A phenylalanine on a loop of ribonuclease VapC, from Actinomycetes, marks the site considered here. Several side chains of the starting nanobody gather around its ring, while others reach the neighboring helices.

The target, which may be one domain of the protein: MIVDTSAVIAILFFEPEADEFFDHLASERAVMSAASYVECSVVTDRATTDRFRRPVNPSDLRAYTRRAVDRIVTDLDILISPVTREQADLARTAHRLYGAGSGSPARLNFGDCFSYALAKDTDQPLLYKGTDFDHTDVRIFRR

The starting nanobody: DVQLQASGGGSVQAGGSLRLSCVASQNISDFFEMGWYRQVPGSQRERVALISVFGAYYAGSVEGRFTISRDNAKNSIYLQMNNLKPEDSAVYYCRADNKRRYWGQGTQVTVSS

Backbone model:
């Protein structure tokens, strides 16, 4: 299965879907786009900074959150797939069809387009949180 | 294989306190998340408190009353449960996650009115 950033973030931040997503990722081989992997770090860096109001060395905090992302990728054996030219073309198409400003209810953001592209390129179902991909033609990971 | 041994359960009157302990058979730094779940007969296990590299999570029903903590030297996590209520009565299970999900044996907590 292909895993979107949103599923990994749900696990890291104790969201209600965390246990379900963990169980799926532990039982199936998972692949994540390198772009989504970067997005995991961007989101965790930002969110962790927002959560801590007490003085903590910001460099130590960011190093800690980067280790957390890498820890879950390693522990769940998530393969990081490079973005190929074909995937970049699929992501451009995804943004045209489903991106913000396209008129589509999907309203895919930049990162979403790479999860979409990897799922389409590999013909694999996508594991994600929320409803963004519900309105696309990507196969949805079945429960 | 990973073994988790939970202890510290017992009977207490409402308003009382208990401290649960969970000892792991390996370094707890090997888990990205550990925590406590509880179960009342006939129900699913529910999340109580979790601790990870990002910090701690508490279920809304226990926030402010329970505190999860970690002691790497003793390969243990703890749950300090204060101001206990009858609805906190359950079997409490320790859980640890890495490449797999591991469960400890439960410890009974009984809070009487």
């Amino acid at each position: 299965m292909i895993v979107d950033t949103s599923a990994v973030i749900a696990i890291l931040f104790f969201e209600p879907e965390a246990d379900e997503f963990f169980d799926h990722l532990a039982s199936e081989r998972a692949v994540m786009s390198a772009a989504s992997y970067v997005e995991c770090s961007v989101v965790t860096d930002r969110a962790t900074t927002d959560r801590f109001r007490r003085p903590v060395n910001p460099s130590d905090l960011r190093a800690y959150t980067r280790r957390a992302v890498d820890r879950i990728v390693t522990d769940l054996d998530i393969l990081i797939s490079p973005v190929t030219r074909e995937q970049a073309d699929l992501a451009r198409t995804a943004h045209r069809l489903y991106g913000a400003g396209s008129g589509s209810p999907a309203r895919l953001n930049f990162g979403d387009c790479f999860s979409y592209a990897l799922a389409k390129d590999t013909d694999q179902p996508l594991l994600y949180k929320g409803t963004d991909f519900d309105h696309t033609d990507v196969r949805i990971f079945r429960r | 294989d990973v073994q988790l041994q939970a202890s510290g359960g017992g009977s207490v009157q409402a308003g009382g306190s208990l401290r649960l302990s969970c000892v792991a058979s390996q370094n707890i730094s090997d888990f990205f998340e550990m925590g406590w779940y509880r179960q009342v007969p006939g129900s699913q296990r529910e999340r109580v408190a979790l601790i990870s590299v990002f910090g701690a999570y508490y279920a809304g029903s226990v926030e402010g009353r329970f505190t999860i903590s970690r002691d790497n030297a003793k390969n243990s996590i703890y749950l300090q449960m204060n101001n206990l209520k009858p609805e906190d009565s359950a079997v409490y299970y320790c859980r640890a996650d890495n490449k797999r999900r591991y469960w400890g044996q439960g410890t009974q907590v009984t809070v009487s009115s």

Residues are numbered sequentially along each chain, not by an antibody scheme. All structures here are models, so read every effect on binding as a prediction. Each step mutates the template, meaning the best nanobody so far.

Q: In CDR1, the nanobody's Asp30 makes a backbone hydrogen bond to target Arg71, and its Phe32 lies against target Phe22, Arg71, Ile72 and Asp75. What does D30E/F32N do?

A: It is predicted to impair binding severely, and no reliable pose emerges. A small polar amide probably cannot fill the ring's largely hydrophobic berth, though the two mutations cannot be separated.

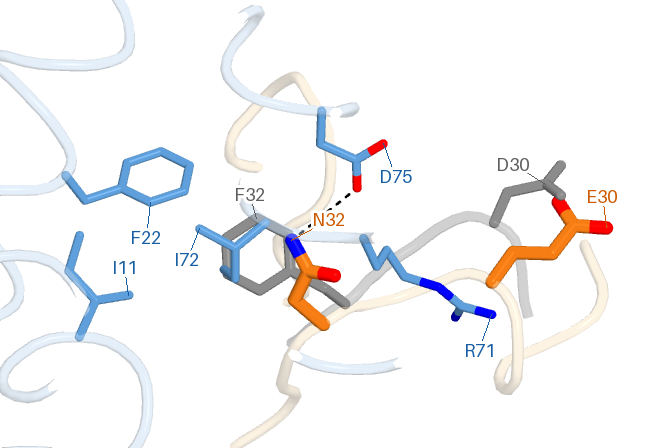
D30E/F32N near target Phe22, Arg71 and Ile72, with old side chains gray, new ones orange and target residues blue. Throughout, dashed lines are the polar contacts of just the one model drawn; only those that persist from model to model count as bonds in the text.

Q: The nanobody's Arg101, in CDR3, forms salt bridges with target Asp19 and Asp23 and rests on Phe22. What if it changes along with Phe32, in F32I/R101S?

A: The variant scores far below the template and cannot be placed with confidence. Losing the ring, the positive charge or both could be responsible.

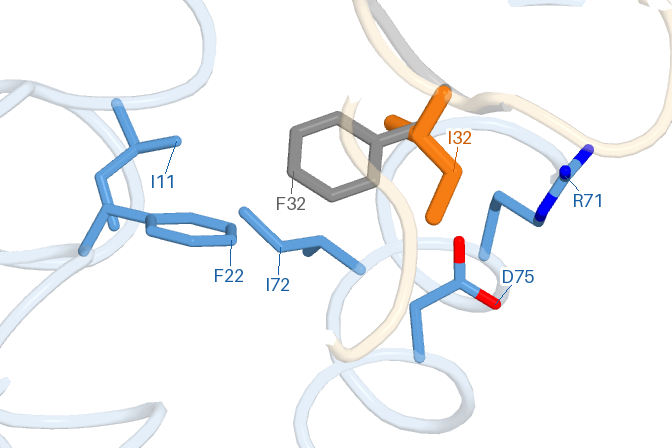
F32I, overlaid on the template's pose, near target Phe22 and Ile72.

Q: Ser52, in the nanobody's CDR2, touches target Phe14 and has a backbone hydrogen bond to Tyr64. How does S52N fare?

A: It is predicted to improve binding and becomes the template. Asparagine stays against Phe14 and hydrogen-bonds to the backbone of target Leu12, which its longer polar side chain seems well sized to reach.

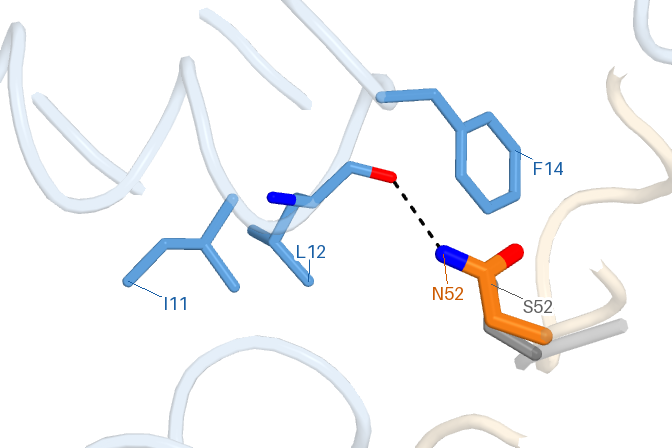
S52N beside target Leu12 and Phe14.

Q: The nanobody's Phe32 now contacts target Ile11, Phe22, Ile72 and Asp75, while its Gly55 grazes target Phe14 and Phe52. What comes of F32Y/G55A?

A: The pair ranks worse. Tyr32 loses Asp75, Ala55 settles against target Phe52, and contacts shift elsewhere, including the loss of nanobody Tyr37's hydrogen bond to target Asp19. The added hydroxyl may fit poorly, but neither mutation is tested alone.

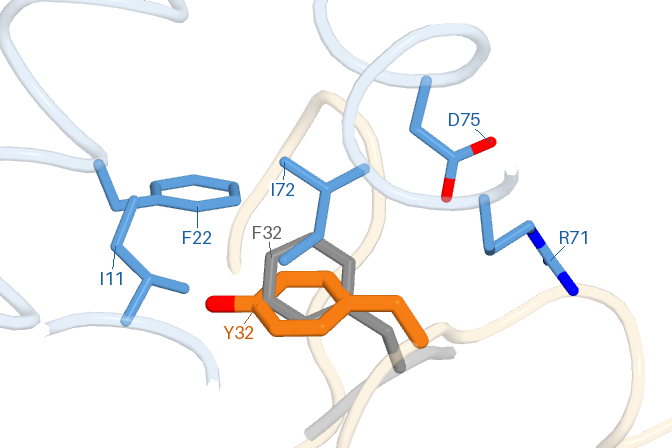
F32Y among target Ile11, Phe22, Ile72 and Asp75.

Q: The nanobody's Phe31 only brushes target Arg71. Does F31V matter?

A: Yes, it is a poorer predicted binder. Valine brushes Arg71 too, but neighboring Phe32 trades target Phe22 and Asp75 for Leu12. Phe31 may help shape the loop that positions Phe32.

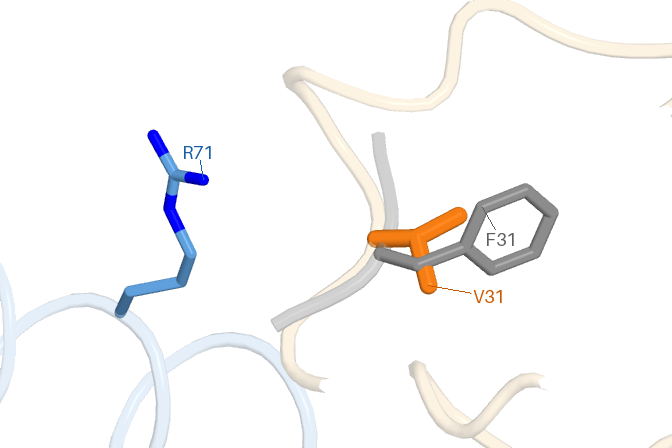
F31V near target Arg71.

Q: The nanobody's Val53 sits against target Tyr64 and Ala68, with a backbone hydrogen bond to Tyr64. What about V53I?

A: It scores level with the template, which stays. Isoleucine keeps Ala68 and gives up Tyr64, suggesting that the Tyr64 contacts are dispensable.

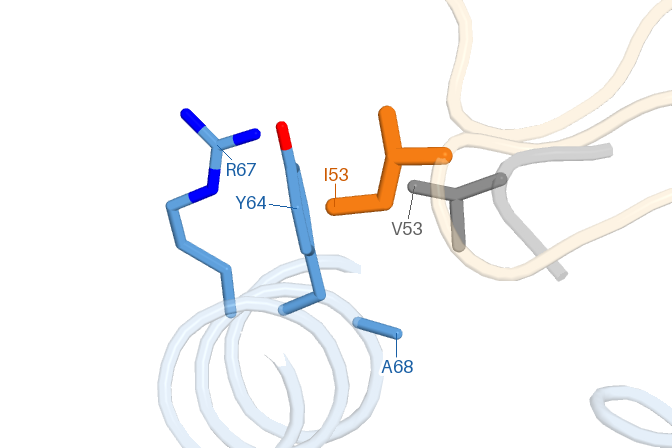
V53I beside target Tyr64 and Ala68.

Q: Arg100 of the nanobody makes glancing contact with target Phe22. What is the effect of R100S?

A: Predicted binding is essentially unchanged, and the mutation is not kept. Serine is equally peripheral, so this charge apparently contributes little.

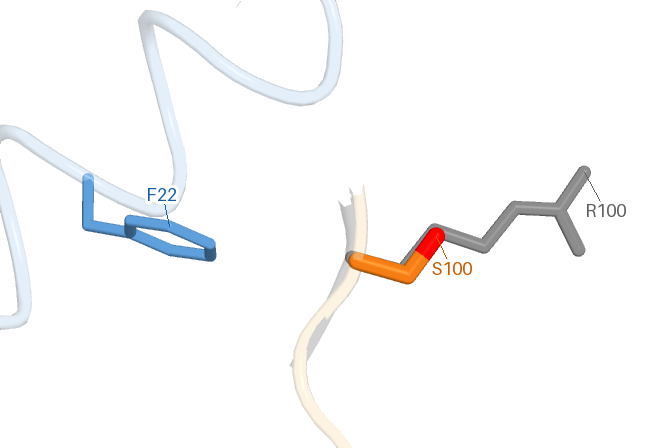
R100S near target Phe22.

Q: The nanobody's Phe54 nestles among target Leu12, Phe13, Thr44, Phe52, Thr65 and Ala68. How does F54Y compare?

A: It ranks about the same, so Phe54 remains. Tyrosine keeps Phe13 and Thr65 and picks up target Ala47 while leaving the others. The ring seems able to shift to accommodate a hydroxyl.

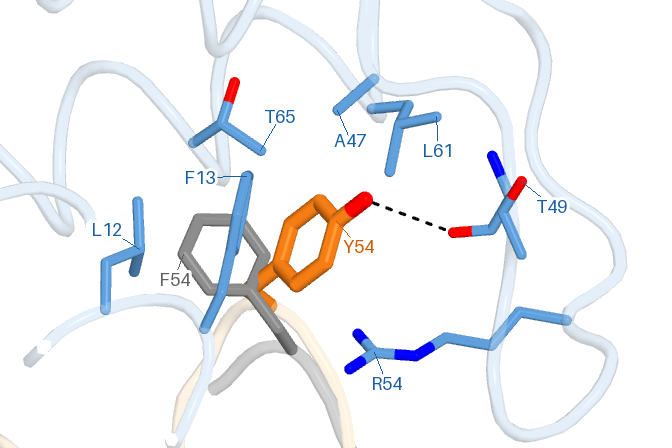
F54Y among target Leu12, Phe13, Ala47 and Thr65.

Q: Returning to the nanobody's Val53, against target Tyr64 and Ala68, what does V53P do?

A: It is predicted to diminish binding. Proline loses Tyr64 and hardly reaches Ala68, and nanobody Phe32 slips off target Asp75. Since isoleucine lost Tyr64 harmlessly, weaker packing on Ala68 or a constrained backbone is the likelier cause.

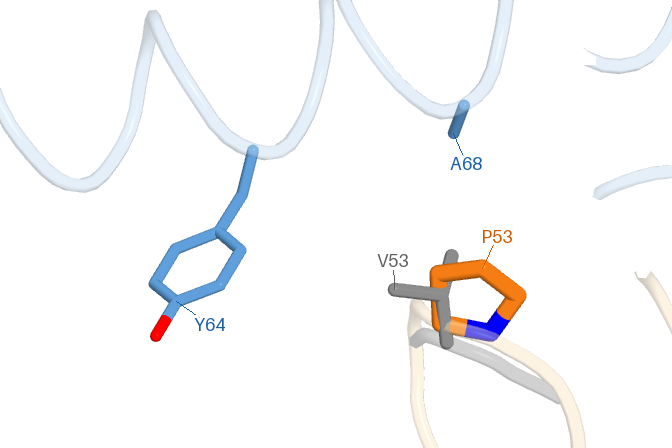
V53P beside target Tyr64 and Ala68.

Q: The nanobody's Glu33 leans on target Phe14 and lies near the like-charged Asp19. What happens with E33Y?

A: The result is a far poorer predicted binder. Tyrosine still touches Phe14 and removes the like charge, while nanobody Arg101 stops packing on target Asp19. These contacts do not explain so large a drop, though the ring may crowd nearby side chains.

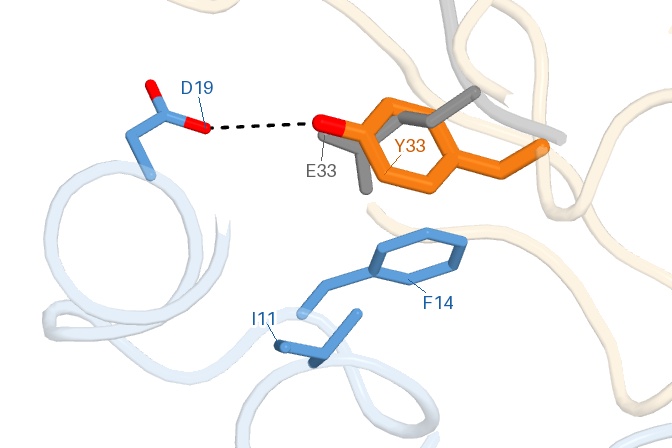
E33Y near target Phe14 and Asp19.

Q: Tyr57 of the nanobody also rests on target Phe14. Where does Y57R land?

A: It scores below the template. Arginine keeps Phe14 and even adds a hydrogen bond to the backbone of target Phe13. A flexible, charged chain is probably a poorer partner for Phe14 than an aromatic ring.

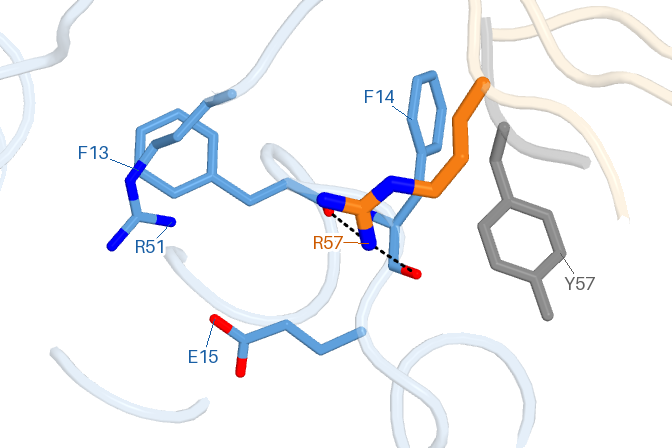
Y57R beside target Phe13 and Phe14.

Q: The nanobody's Asp30 meets target Arg71 through a backbone hydrogen bond. What does D30S change?

A: Predicted binding holds steady, and the template stands. Serine preserves the bond, so the negative charge appears unnecessary.

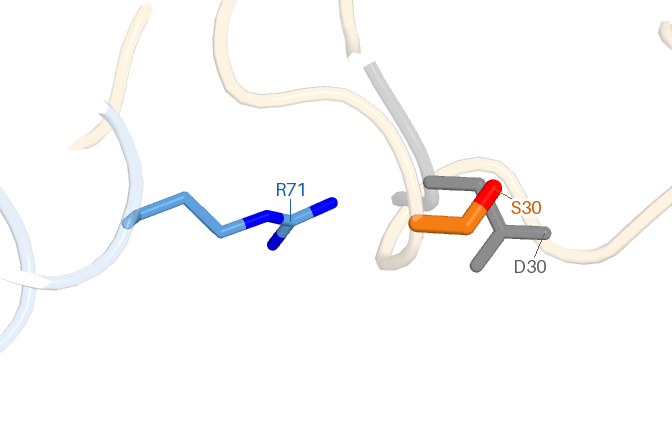
D30S near target Arg71.

Q: With the nanobody's Phe31 skimming target Arg71 and its Phe32 against Ile11, Phe22, Ile72 and Asp75, how does F31L/F32Y do?

A: It ranks worse. Leu31 remains marginal, while Tyr32 hydrogen-bonds to the backbone of target Ile11 and gains Leu12 but leaves Phe22 and Asp75. F31V alone caused a similar shift, so either mutation could be responsible.

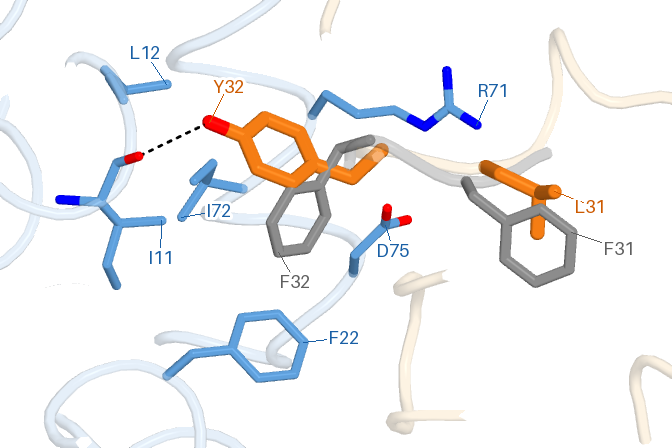
F31L/F32Y near target Ile11, Leu12, Phe22 and Arg71.

Q: The nanobody's Asn52 bonds to the backbone of target Leu12 and touches Phe14. What follows from N52Y?

A: Binding is predicted to diminish sharply, and the model finds no dependable arrangement. Tyrosine is probably too bulky for a space that accepts serine and asparagine.

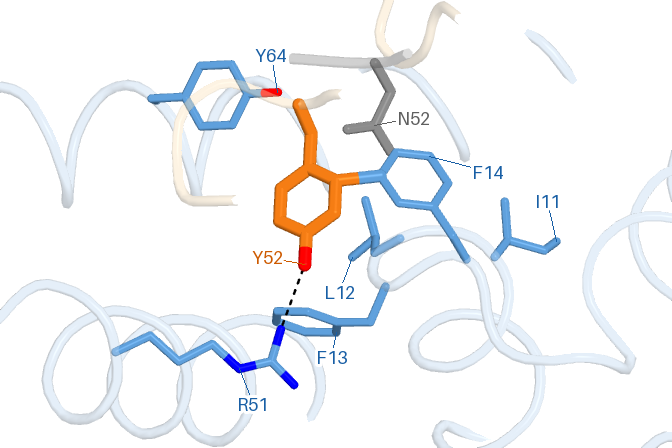
N52Y near target Leu12, Phe13 and Phe14.

Q: The nanobody's Gly55 barely reaches target Phe14 and Phe52, and its Tyr57 lies on Phe14. What does G55I/Y57F bring?

A: The pair is predicted to boost binding and is carried forward. Ile55 packs against target Phe13, Phe14 and Phe52, and Phe57 keeps Phe14. Nanobody Phe32, Val53 and Phe54 gain target Leu76, Arg67 and Leu61, respectively, although hydrogen bonds to target Asp19 and Glu15 disappear. Filling space beside the aromatic cluster is a plausible reason, but the credit belongs to the pair.

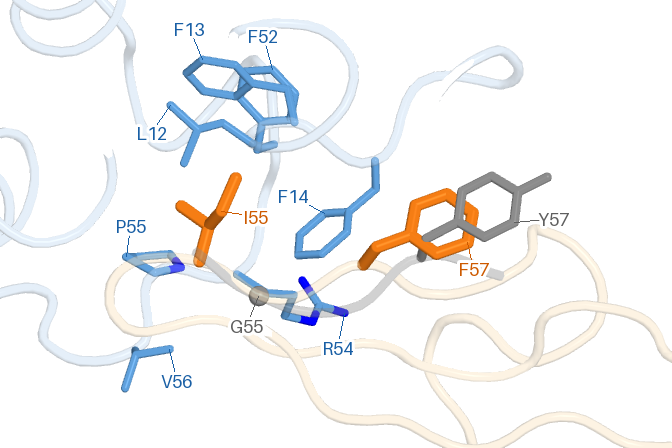
G55I/Y57F beside target Phe13, Phe14 and Phe52.

Q: In this template, the nanobody's Asn52 still meets the target's Leu12 backbone and Phe14. How does N52F fare?

A: It ranks far worse, with no trustworthy pose. Phenylalanine behaves like tyrosine, which points to ring bulk and the lost amide rather than the hydroxyl.

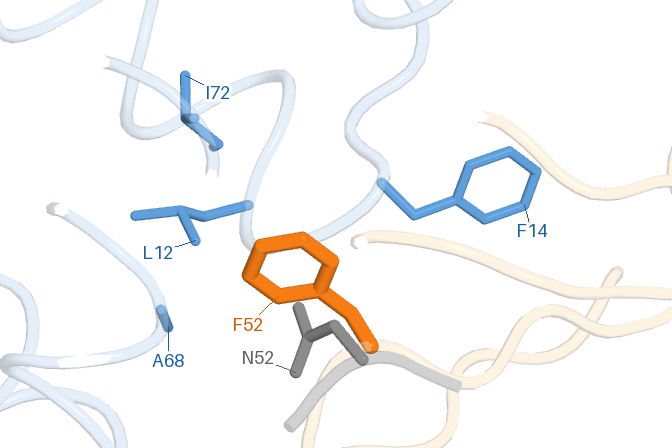
N52F near target Leu12 and Phe14.

Q: The nanobody's Lys99 lightly touches target Phe22, Leu25, Ala26, Asp75, Leu76 and Asp77. What about K99I?

A: It scores on a par with the template and is set aside. Isoleucine only skims Phe22, Ala26 and Asp75, and nanobody Phe32 loses target Asp75 and Leu76. This edge position seems tolerant.

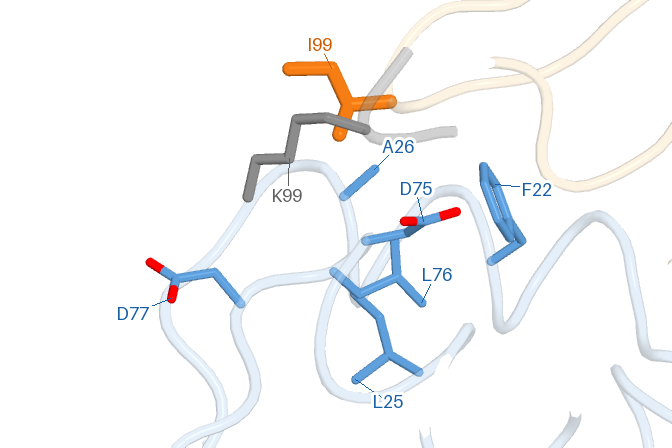
K99I near target Phe22, Ala26 and Asp75.

Q: The nanobody's Asp97, in CDR3, lies against target Phe22. What does D97Q do?

A: It gives a better predicted binder and becomes the template. Glutamine keeps Phe22, while nanobody Tyr37 regains its hydrogen bond to target Asp19 and nanobody Val53 returns to target Tyr64. A neutral amide probably suits this acidic neighborhood better than another carboxylate.

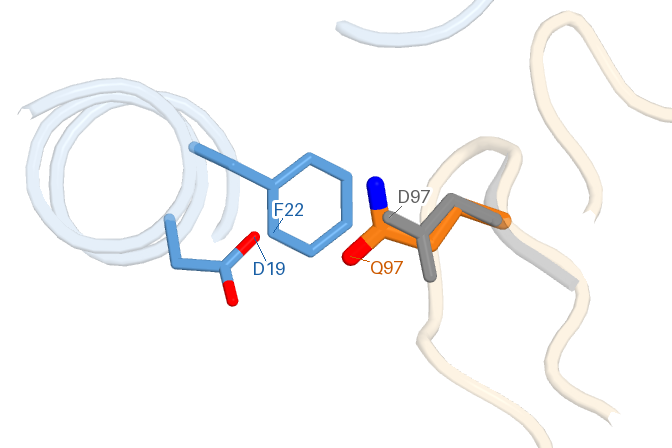
D97Q near target Asp19 and Phe22.

The best design overall carries S52N/G55I/Y57F/D97Q and ranks far better than the start, with a confidently predicted interface.

Its sequence: DVQLQASGGGSVQAGGSLRLSCVASQNISDFFEMGWYRQVPGSQRERVALINVFIAFYAGSVEGRFTISRDNAKNSIYLQMNNLKPEDSAVYYCRAQNKRRYWGQGTQVTVSS

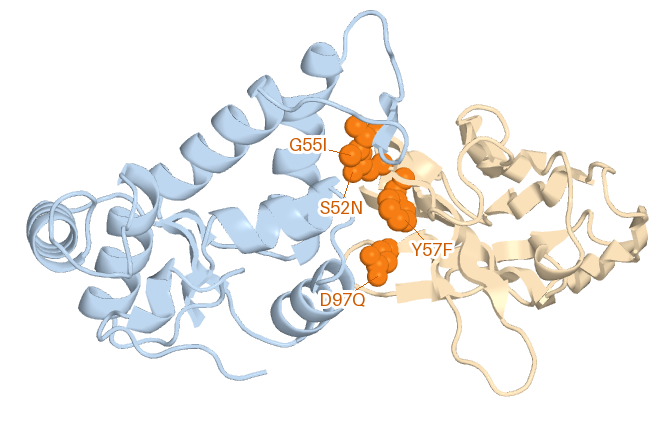
The whole final complex, with the target pale blue, the nanobody pale orange and side chains that differ from the start as orange spheres.

Q: What does this target want from a binder?

A: The predictions favor hydrophobic cover for the target's Phe13 and Phe14, supplied by nanobody Phe54, Ile55 and Phe57, with a compact, polar Asn52 reaching the backbone of target Leu12. Alongside, nanobody Ala56 and Tyr58 pair backbone to backbone with target Arg54 and Phe52. Nanobody position 53 suits a branched aliphatic side chain against target Ala68.

On the helices, the models favor nanobody Phe32 between target Phe22 and Ile72, apparently supported by Phe31. The target's acidic patch is met by nanobody Arg95 and Tyr37 at Asp19 and by Arg101 at Asp19 and Asp23, with neutral Gln97 nearby. Nanobody positions 30, 99 and 100 tolerate the single mutations tried.

The predictions argue against aromatic rings at nanobody position 52, tyrosine at 33, proline at 53, arginine at 57 and valine at 31. Every variant that replaces Phe32 also ranks worse, though always with a second mutation. An extra hydrogen bond does not reliably make up for disturbed aromatic packing.